The target is a DUF1573 domain-containing protein from Flavobacteriia.

Target sequence: MKKLIRTLLVGCLLVSFSCKKKDENAISNSEMQNEAKPYVESEVGKTKVEFDRLVHNFGKIEQGEVVETTFHIKNVGDNDLYILDAHGSCGCTVPQVEKDVVKPGDSTPINVKFDSNGKKGDLTKTINIRCNTENAIEQVKIKVSIKAK

Starting binder sequence: DIERLEYQIALIKEIWHIIQDRIQELQELIEEASPEDREYYQNQLREAKEADEKAYELELAIRIRLHLARARSNLQRIVEEEENQ

In silico complex, binder last:
Amino acid sequence: MKKLIRTLLVGCLLVSFSCKKKDENAISNSEMQNEAKPYVESEVGKTKVEFDRLVHNFGKIEQGEVVETTFHIKNVGDNDLYILDAHGSCGCTVPQVEKDVVKPGDSTPINVKFDSNGKKGDLTKTINIRCNTENAIEQVKIKVSIKAK
Amino acid sequence: DIERLEYQIALIKEIWHIIQDRIQELQELIEEASPEDREYYQNQLREAKEADEKAYELELAIRIRLHLARARSNLQRIVEEEENQ
Repeated sequence: MKKLIRTLLVGCLLVSFSCKKKDENAISNSEMQNEAKPYVESEVGKTKVEFDRLVHNFGKIEQGEVVETTFHIKNVGDNDLYILDAHGSCGCTVPQVEKDVVKPGDSTPINVKFDSNGKKGDLTKTINIRCNTENAIEQVKIKVSIKAK
Repeated sequence: DIERLEYQIALIKEIWHIIQDRIQELQELIEEASPEDREYYQNQLREAKEADEKAYELELAIRIRLHLARARSNLQRIVEEEENQ
């Protein structure tokens, strides 16, 4: 009764009911009014990453300083990289990552801040990055030597 | 829709942080535990890690749906702009 072809196929999730059929063999479901069966991405493959470095050493800082650095994560695999979350251990903050989907061959920055207030001594802090790699969690670290005031 | 998916992701991130805090707490308890209590905490740690894996799988699925929804919305906007003179 209704119908519906309203948008042409554009290389994304479009449905076409016309006779143009690059994929005629699997077309039976494209005829339905209920064309709300988007591809389920639960089978998206894993990828691989490289960081520009695994450790950043801030060196000596005075207590109360806030220091920051930027790591770069590169997608070196064949599938899209999904960055689900990034957070640091106590005292480290990771602002929102600039891109949460990174294409093969591309990179995105991961900014890290460390607030040394209330801390002293030699510290190593871990930033955990949750993503679709084999490890599921990739890690980078910062090191700092904090001189008490 | 996009807003609903974004809200679901925010909820899952909160749950993940709670699970990670519990995992760290259990790891510390295991290090200090008497032999009698160690197996109890190790079992709880295993359960927390299983919950963590489920939260990871759920967030990944929702993120993929969100990126598809954003791509669809962007294409629809472009098509509408081309239809206008």

All structures and binding outcomes described here are computed, and none has been measured.

## Mutant 1: position 13

The change p.Lys13Gln, in the binder's first helix, leaves expected binding about the same. It trades a positive charge for a neutral amide, but neither version has a reliable placement on the target, so there are no contacts to compare. The starting design is kept.

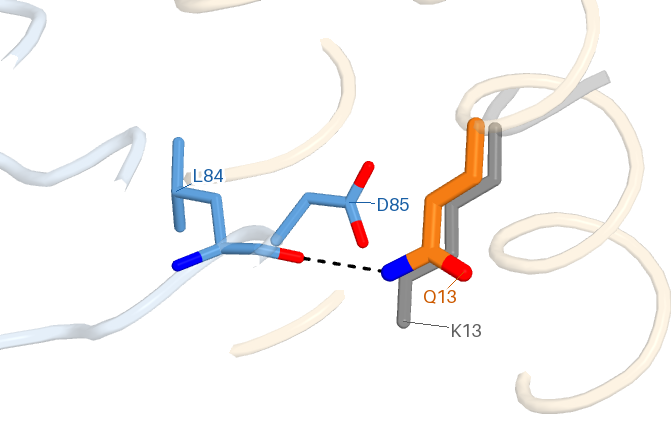
The site of p.Lys13Gln with target Leu84 and Asp85, showing the old side chain in gray, the new one in orange and target residues in blue. Each close-up shows one of several predicted models, with close polar atoms joined by dashes; the discussion ignores those that don't recur across predictions.

## Mutant 2: position 64

With p.Ile64Val in its second helix, the design is expected to be neither a stronger nor a weaker binder. The branched hydrophobic side chain loses one carbon, and the binding mode remains uncertain. The change is set aside.

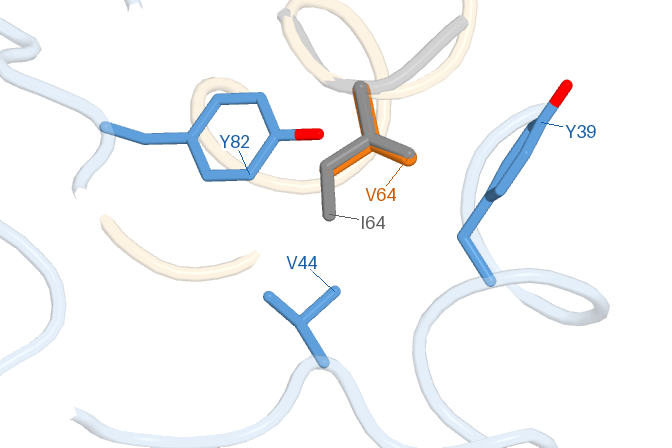
The change p.Ile64Val near target Tyr39, Val44 and Tyr82, with the old binder laid onto the new pose.

## Mutant 3: position 60

The p.Leu60Ser mutant is expected to be a weaker binder than the starting design, which stays. Replacing leucine with a small polar residue may remove useful hydrophobic surface from the second helix, although neither design docks clearly enough to confirm this.

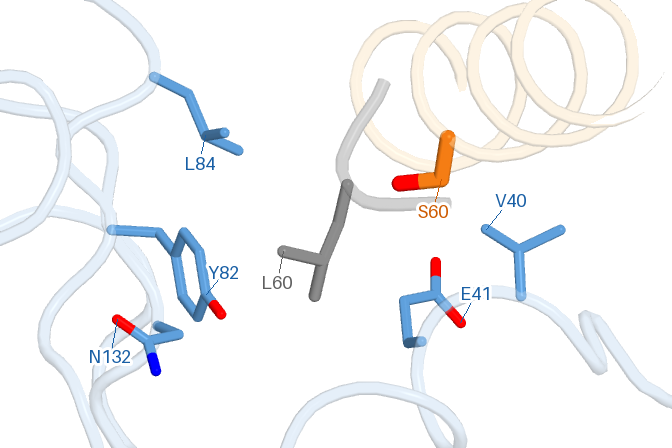
The change p.Leu60Ser amid target Val40, Glu41, Tyr82, Leu84 and Asn132.

## Mutant 4: position 55

Introducing p.Ala55Thr is expected to give a stronger binder. The complex now has a well-defined arrangement, in which Thr55 on the binder's second helix forms a hydrogen bond with target Arg130. Threonine offers a hydroxyl that alanine lacks, and this plausibly helps to locate the helix. The mutant becomes the best design so far.

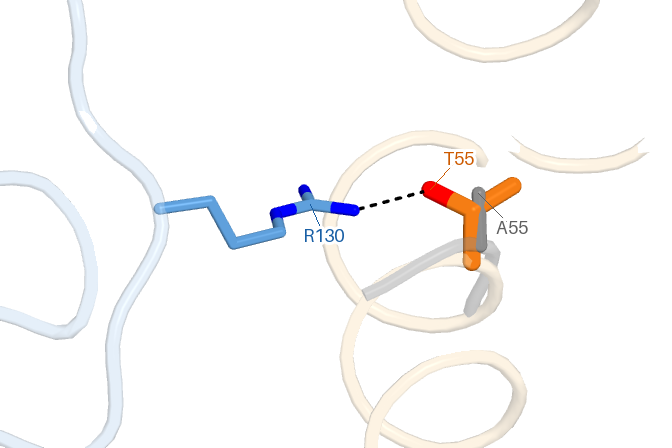
The change p.Ala55Thr beside target Arg130, with the old binder laid onto the new pose.

## Mutant 5: positions 52, 54, 68 and 82

Together, p.Asp52Pro, p.Lys54Tyr, p.Leu68Lys and p.Glu82Gln are expected to yield a binder about as strong as the best design so far. Binder Pro52 keeps a backbone hydrogen bond to target Arg130 but gives up the aspartate's salt bridge. Binder Tyr54 makes a backbone hydrogen bond to target Gln33, against which the lysine packs.

Binder Lys68 adds a hydrogen bond to target Tyr39 and a salt bridge to target Glu43, while position 82 has no lasting contact either way. As the pose shifts, binder Lys13 pairs with target Asp85 and binder Glu57 meets target Lys37. Gains and losses may cancel, and none of the changes is kept.

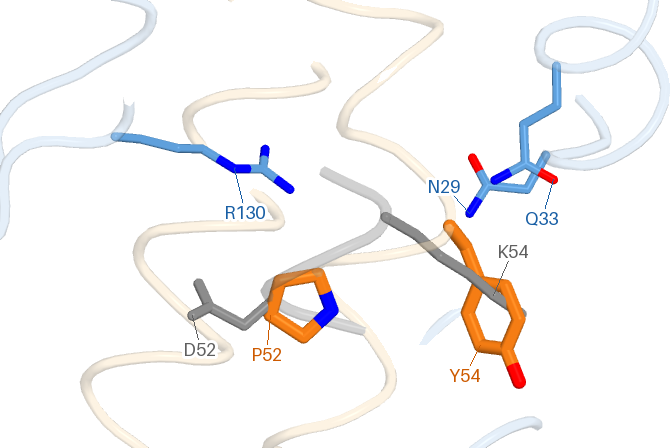
The changes p.Asp52Pro and p.Lys54Tyr near target Asn29, Gln33 and Arg130, with the old binder laid onto the new pose.

## Mutant 6: positions 20, 21, 52 and 61

A weaker binder is expected from combining p.Gln20Thr, p.Asp21Tyr, p.Asp52Trp and p.Ala61Trp. In the best design so far, binder Gln20 and Asp21 hydrogen-bond to target Asn128 and His87, respectively. Binder Asp52 pairs with target Arg130, and binder Ala61 rests against target Ala36. The mutant has no dependable pose and is dropped. Lost polar bonds or crowding by aromatic rings could be responsible, but no single change can be blamed.

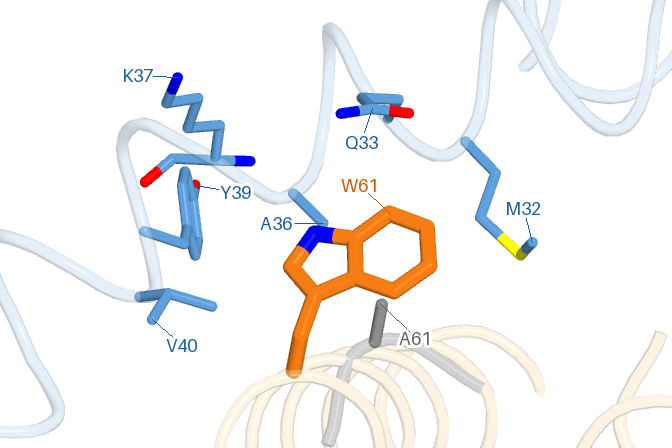
The change p.Ala61Trp with surrounding target residues, including Met32, Ala36 and Val40.

## Mutant 7: positions 13, 16, 20 and 70

The mutant carrying p.Lys13Arg, p.Trp16Phe, p.Gln20Ser and p.Arg70Met is expected to be a weaker binder and is discarded. Beforehand, binder Trp16 spreads across target Asp85, Ala86, His87, Asn128 and Arg130. Binder Lys13 lies against target Asp85, and binder Arg70 only grazes target Asp100. Afterward, the docking is unresolved. A smaller ring may cover less of the patch, and serine may be too short to reach target Asn128, though these effects cannot be separated.

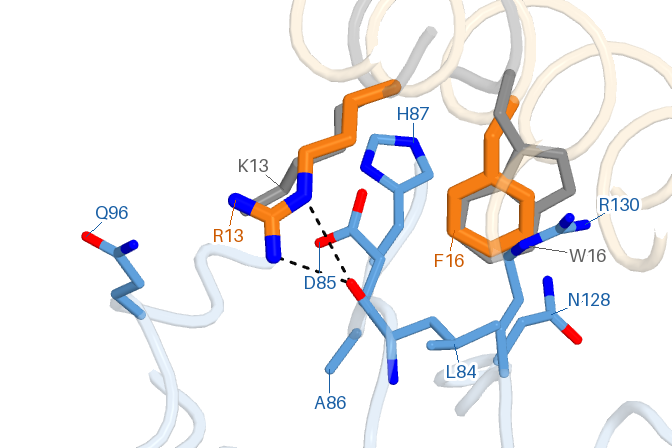
The changes p.Trp16Phe and p.Lys13Arg with target residues including Asp85, His87, Asn128 and Arg130.

## Mutant 8: position 58

Expected binding holds roughly steady with p.Leu58Ile. Binder Leu58 packs against target Met32, whereas isoleucine, which branches nearer the backbone, finds no stable partner. The binder shifts and its Ala61 leaves target Ala36, suggesting that these contacts contribute little. The best design so far retains leucine.

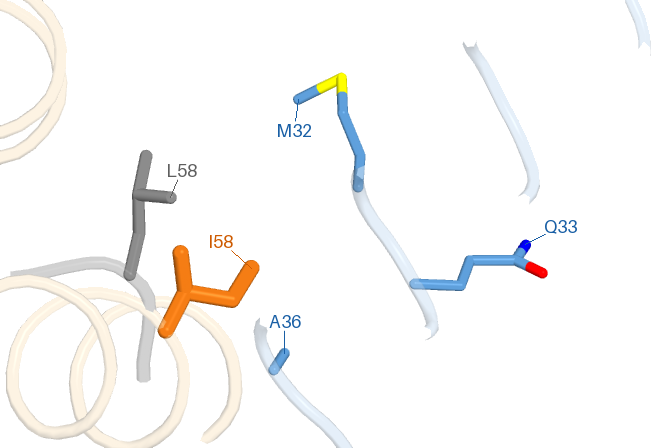
The change p.Leu58Ile beside target Met32, Gln33 and Ala36.

## Mutant 9: positions 21, 52, 53 and 70

With p.Asp21Tyr, p.Asp52Met, p.Glu53Gln and p.Arg70Gln, the design is expected to be a weaker binder. It no longer docks in a defined way and is not pursued. Binder Glu53 and Arg70 have little or no contact to lose, so suspicion falls on removing the aspartates that engage target His87 and Arg130. Mutant 6 replaces both as well, but neither is tested alone.

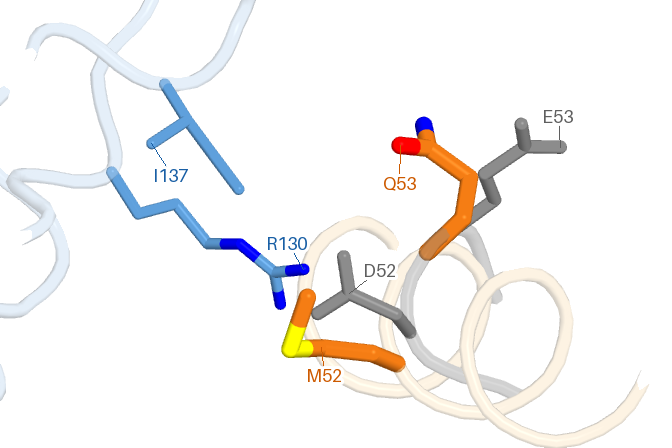
The changes p.Asp52Met and p.Glu53Gln near target Arg130 and Ile137, with the mutant laid onto the earlier pose.

## Mutant 10: position 44

The p.Gln44Glu mutant is expected to be a binder of similar strength. The original glutamine has no persistent partner, and the glutamate merely brushes target Lys2 in a shifted pose. The opposite charges form no salt bridge, which may explain the lack of benefit. Glutamine stays.

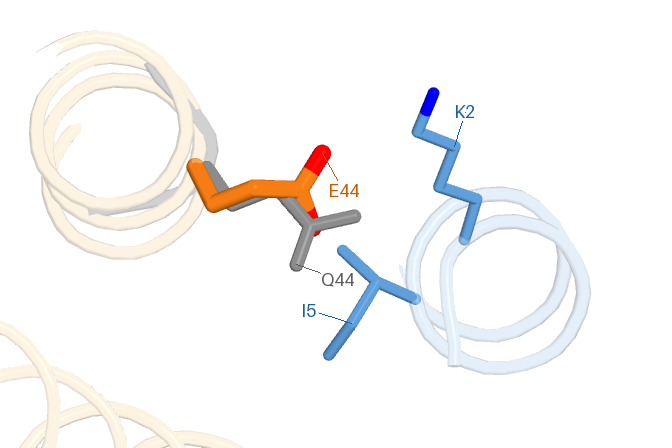
The change p.Gln44Glu near target Lys2 and Ile5, with the old binder laid onto the new pose.

## Mutant 11: position 22

Reversing a charge with p.Arg22Glu makes little difference to expected binding. Arg22, on the binder's first helix, has no regular contact with the target. The pose moves and the glutamate approaches target Arg6, but apparently too loosely to help. The change is not adopted here.

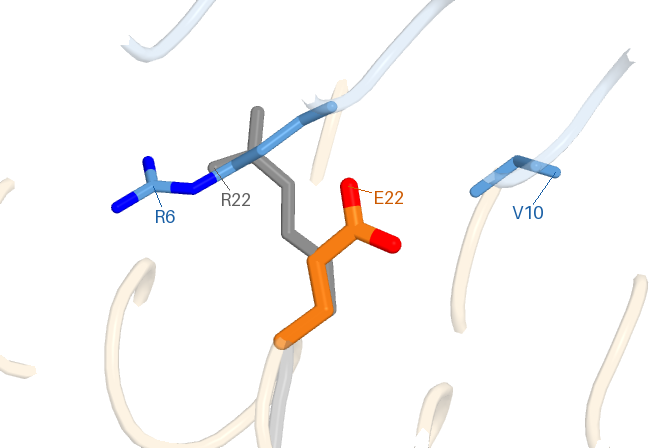
The change p.Arg22Glu near target Arg6 and Val10, with the old binder laid onto the new pose.

## Mutant 12: positions 20, 59, 60 and 75

The combination of p.Gln20Lys, p.Glu59Asp, p.Leu60Ile and p.Leu75Phe is expected to make a weaker binder. Its placement becomes uncertain, and it is rejected. Lysine removes the amide that bonds to target Asn128, while isoleucine reshapes a side chain that fits against target Tyr82 and Leu84. Binder Glu59 lies on target Leu84 close to the like-charged target Asp85, and aspartate shortens it without removing the charge. Binder Leu75 has no steady contact. Any of the interface changes could contribute.

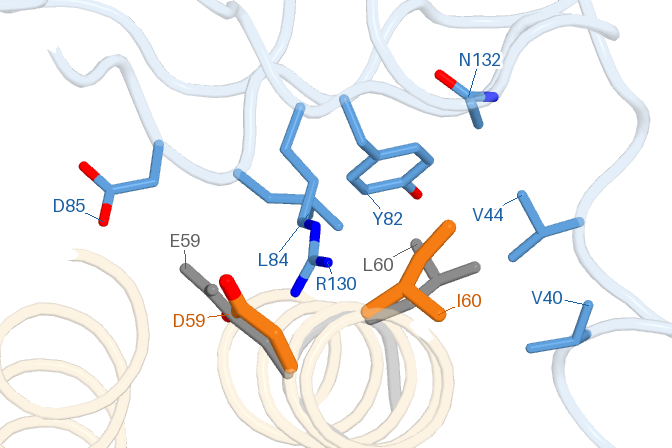
The changes p.Leu60Ile and p.Glu59Asp near target Tyr82, Leu84, Asp85 and Arg130, with the mutant laid onto the earlier pose.

## Mutant 13: position 58

Neither a stronger nor a weaker binder is expected from p.Leu58Glu. The glutamate abandons the leucine's contact with target Met32. In the shifted complex, binder Ala61 also leaves target Ala36, and binder Ile64 and Arg65 leave target Tyr39. As with mutant 8, this stretch of the target seems dispensable. The best design so far is unchanged.

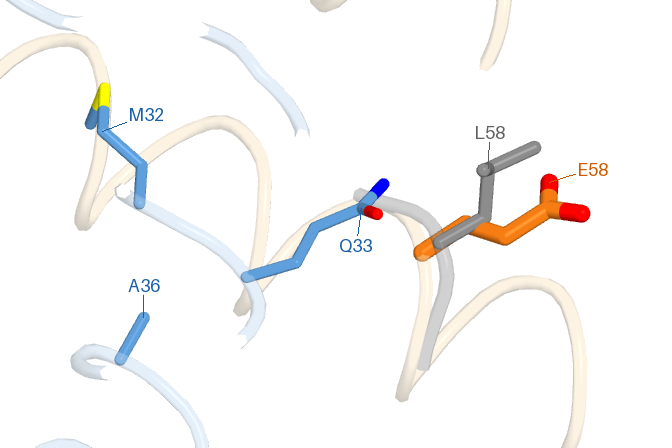
The change p.Leu58Glu beside target Met32, Gln33 and Ala36.

## Mutant 14: position 59

With p.Glu59Gln, the design is expected to be a far stronger binder. Glutamate places a negative charge beside target Asp85, whereas glutamine is neutral, nearly the same size and able to donate hydrogen bonds. Binder Gln59 preserves the packing against target Leu84 and hydrogen-bonds to both that residue's backbone and target Arg130. Relief of repulsion together with these bonds probably accounts for the gain.

The pose also adjusts. Binder Arg63 exchanges its bonds with target Asp100 and the Leu84 backbone for one to the backbone of target Lys99, and binder Arg70 gains a salt bridge with target Glu98. This mutant, carrying Thr55 and Gln59, becomes the best design so far.

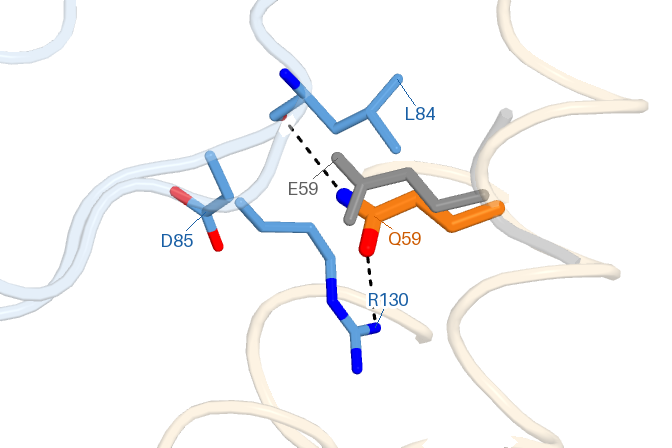
The change p.Glu59Gln among target Leu84, Asp85 and Arg130, with the old binder laid onto the new pose.

## Mutant 15: position 17

A far weaker binder is expected after p.His17Asn. His17, on the binder's first helix, hydrogen-bonds to target Asp85 and packs against both it and target His87. The smaller asparagine packs and bonds only with His87.

The binder moves, losing the bond from its Gln59 to the target Leu84 backbone and its links to target Lys99 and Glu98. New bonds from binder Lys13 to target Asp85 and Ala86, and from binder Arg63 to the target Leu84 backbone, do not appear to compensate. Histidine likely helps hold the whole arrangement in register, and it is retained.

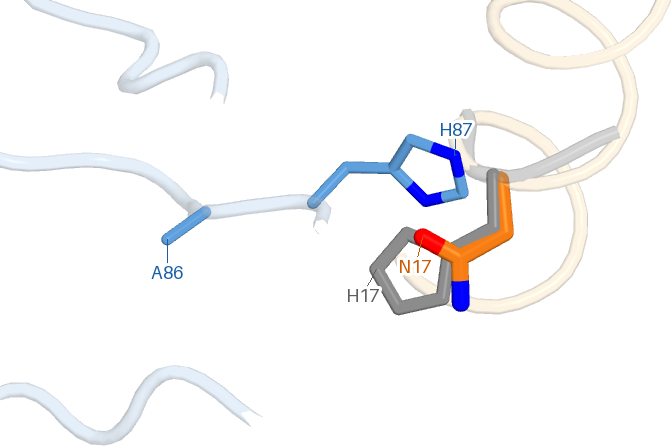
The change p.His17Asn beside target Ala86 and His87, with the old binder laid onto the new pose.

## Mutant 16: position 76

The change p.Gln76Asn is expected to leave binding strength essentially as it is. Neither amide makes a sustained contact with the target from this part of the second helix, so the shortening presumably costs little. It is not carried forward.

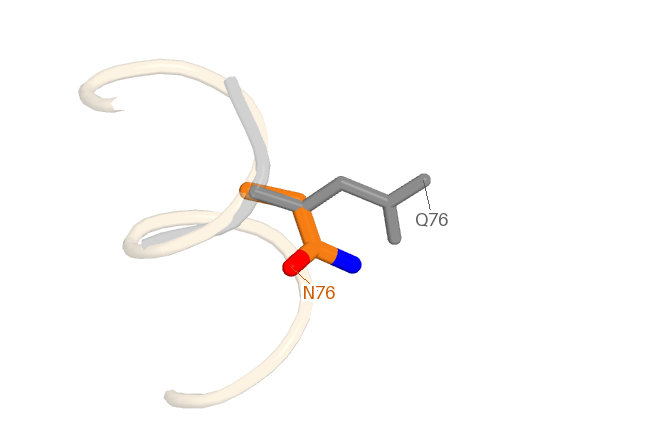
The change p.Gln76Asn, with the old binder laid onto the new pose and no target residue near enough to draw.

## Mutant 17: positions 22, 24, 58 and 64

The mutant combining p.Arg22Glu, p.Gln24His, p.Leu58Ile and p.Ile64Val is expected to be a stronger binder, and all four changes are kept. Binder positions 22, 24 and 58 have no steady partners in the preceding best design. Now binder Glu22 forms a salt bridge with target Arg6, His24 skims target Ser89, and Ile58 packs against target Leu14 and Phe17. Binder Val64 keeps the isoleucine's contacts with target Val44 and Tyr82 but loses target Tyr39.

The shifted pose also brings binder Gln8 onto target Phe17, and binder Leu11 and Ile12 onto target Leu13. Broader engagement of the target's N-terminal helix is a plausible source of the gain. No one change earns the credit: three are neutral alone in earlier backgrounds, and p.Gln24His is never isolated.

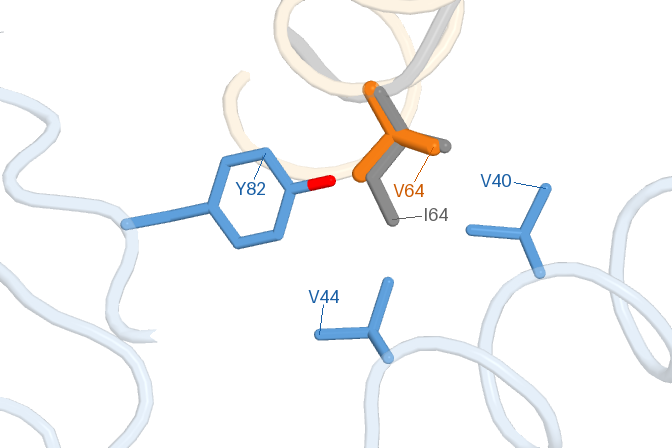
The change p.Ile64Val near target Val40, Val44 and Tyr82, with the old binder laid onto the new pose.

## The resulting design

Mutant 17 is the best design overall and is expected to be a far stronger binder than the start, with a confidently predicted interface. It carries p.Arg22Glu, p.Gln24His, p.Ala55Thr, p.Leu58Ile, p.Glu59Gln and p.Ile64Val.

Final sequence: DIERLEYQIALIKEIWHIIQDEIHELQELIEEASPEDREYYQNQLREAKEADEKTYEIQLAIRVRLHLARARSNLQRIVEEEENQ

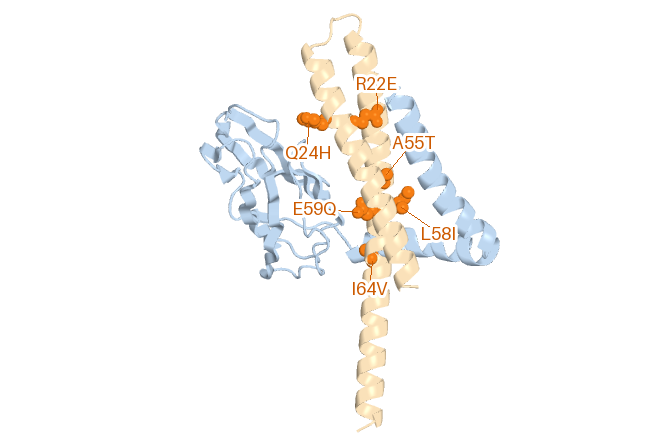
The whole final complex, with the target in pale blue, the binder in pale orange and side chains that differ from the start as orange spheres.

## What the target wants

The predictions favor a binder that meets target Leu84, Asp85, His87 and Arg130 with well-placed hydrogen bonds and close packing. Single changes give the clearest support to three binder residues: threonine at 55 for its hydroxyl, glutamine at 59 for its neutral amide, and histidine at 17 for a ring that both packs and bonds.

Less direct evidence favors a broad aromatic side chain at binder position 16, an amide at 20, aspartates at 21 and 52, and leucine at 60. The target's N-terminal helix appears to suit hydrophobic residues at binder positions 11, 12 and 58 together with an acid at 22.

The predictions argue against a negative charge at binder position 59, asparagine at 17, serine at 60, and replacing several partners of target His87, Asn128 and Arg130 at once.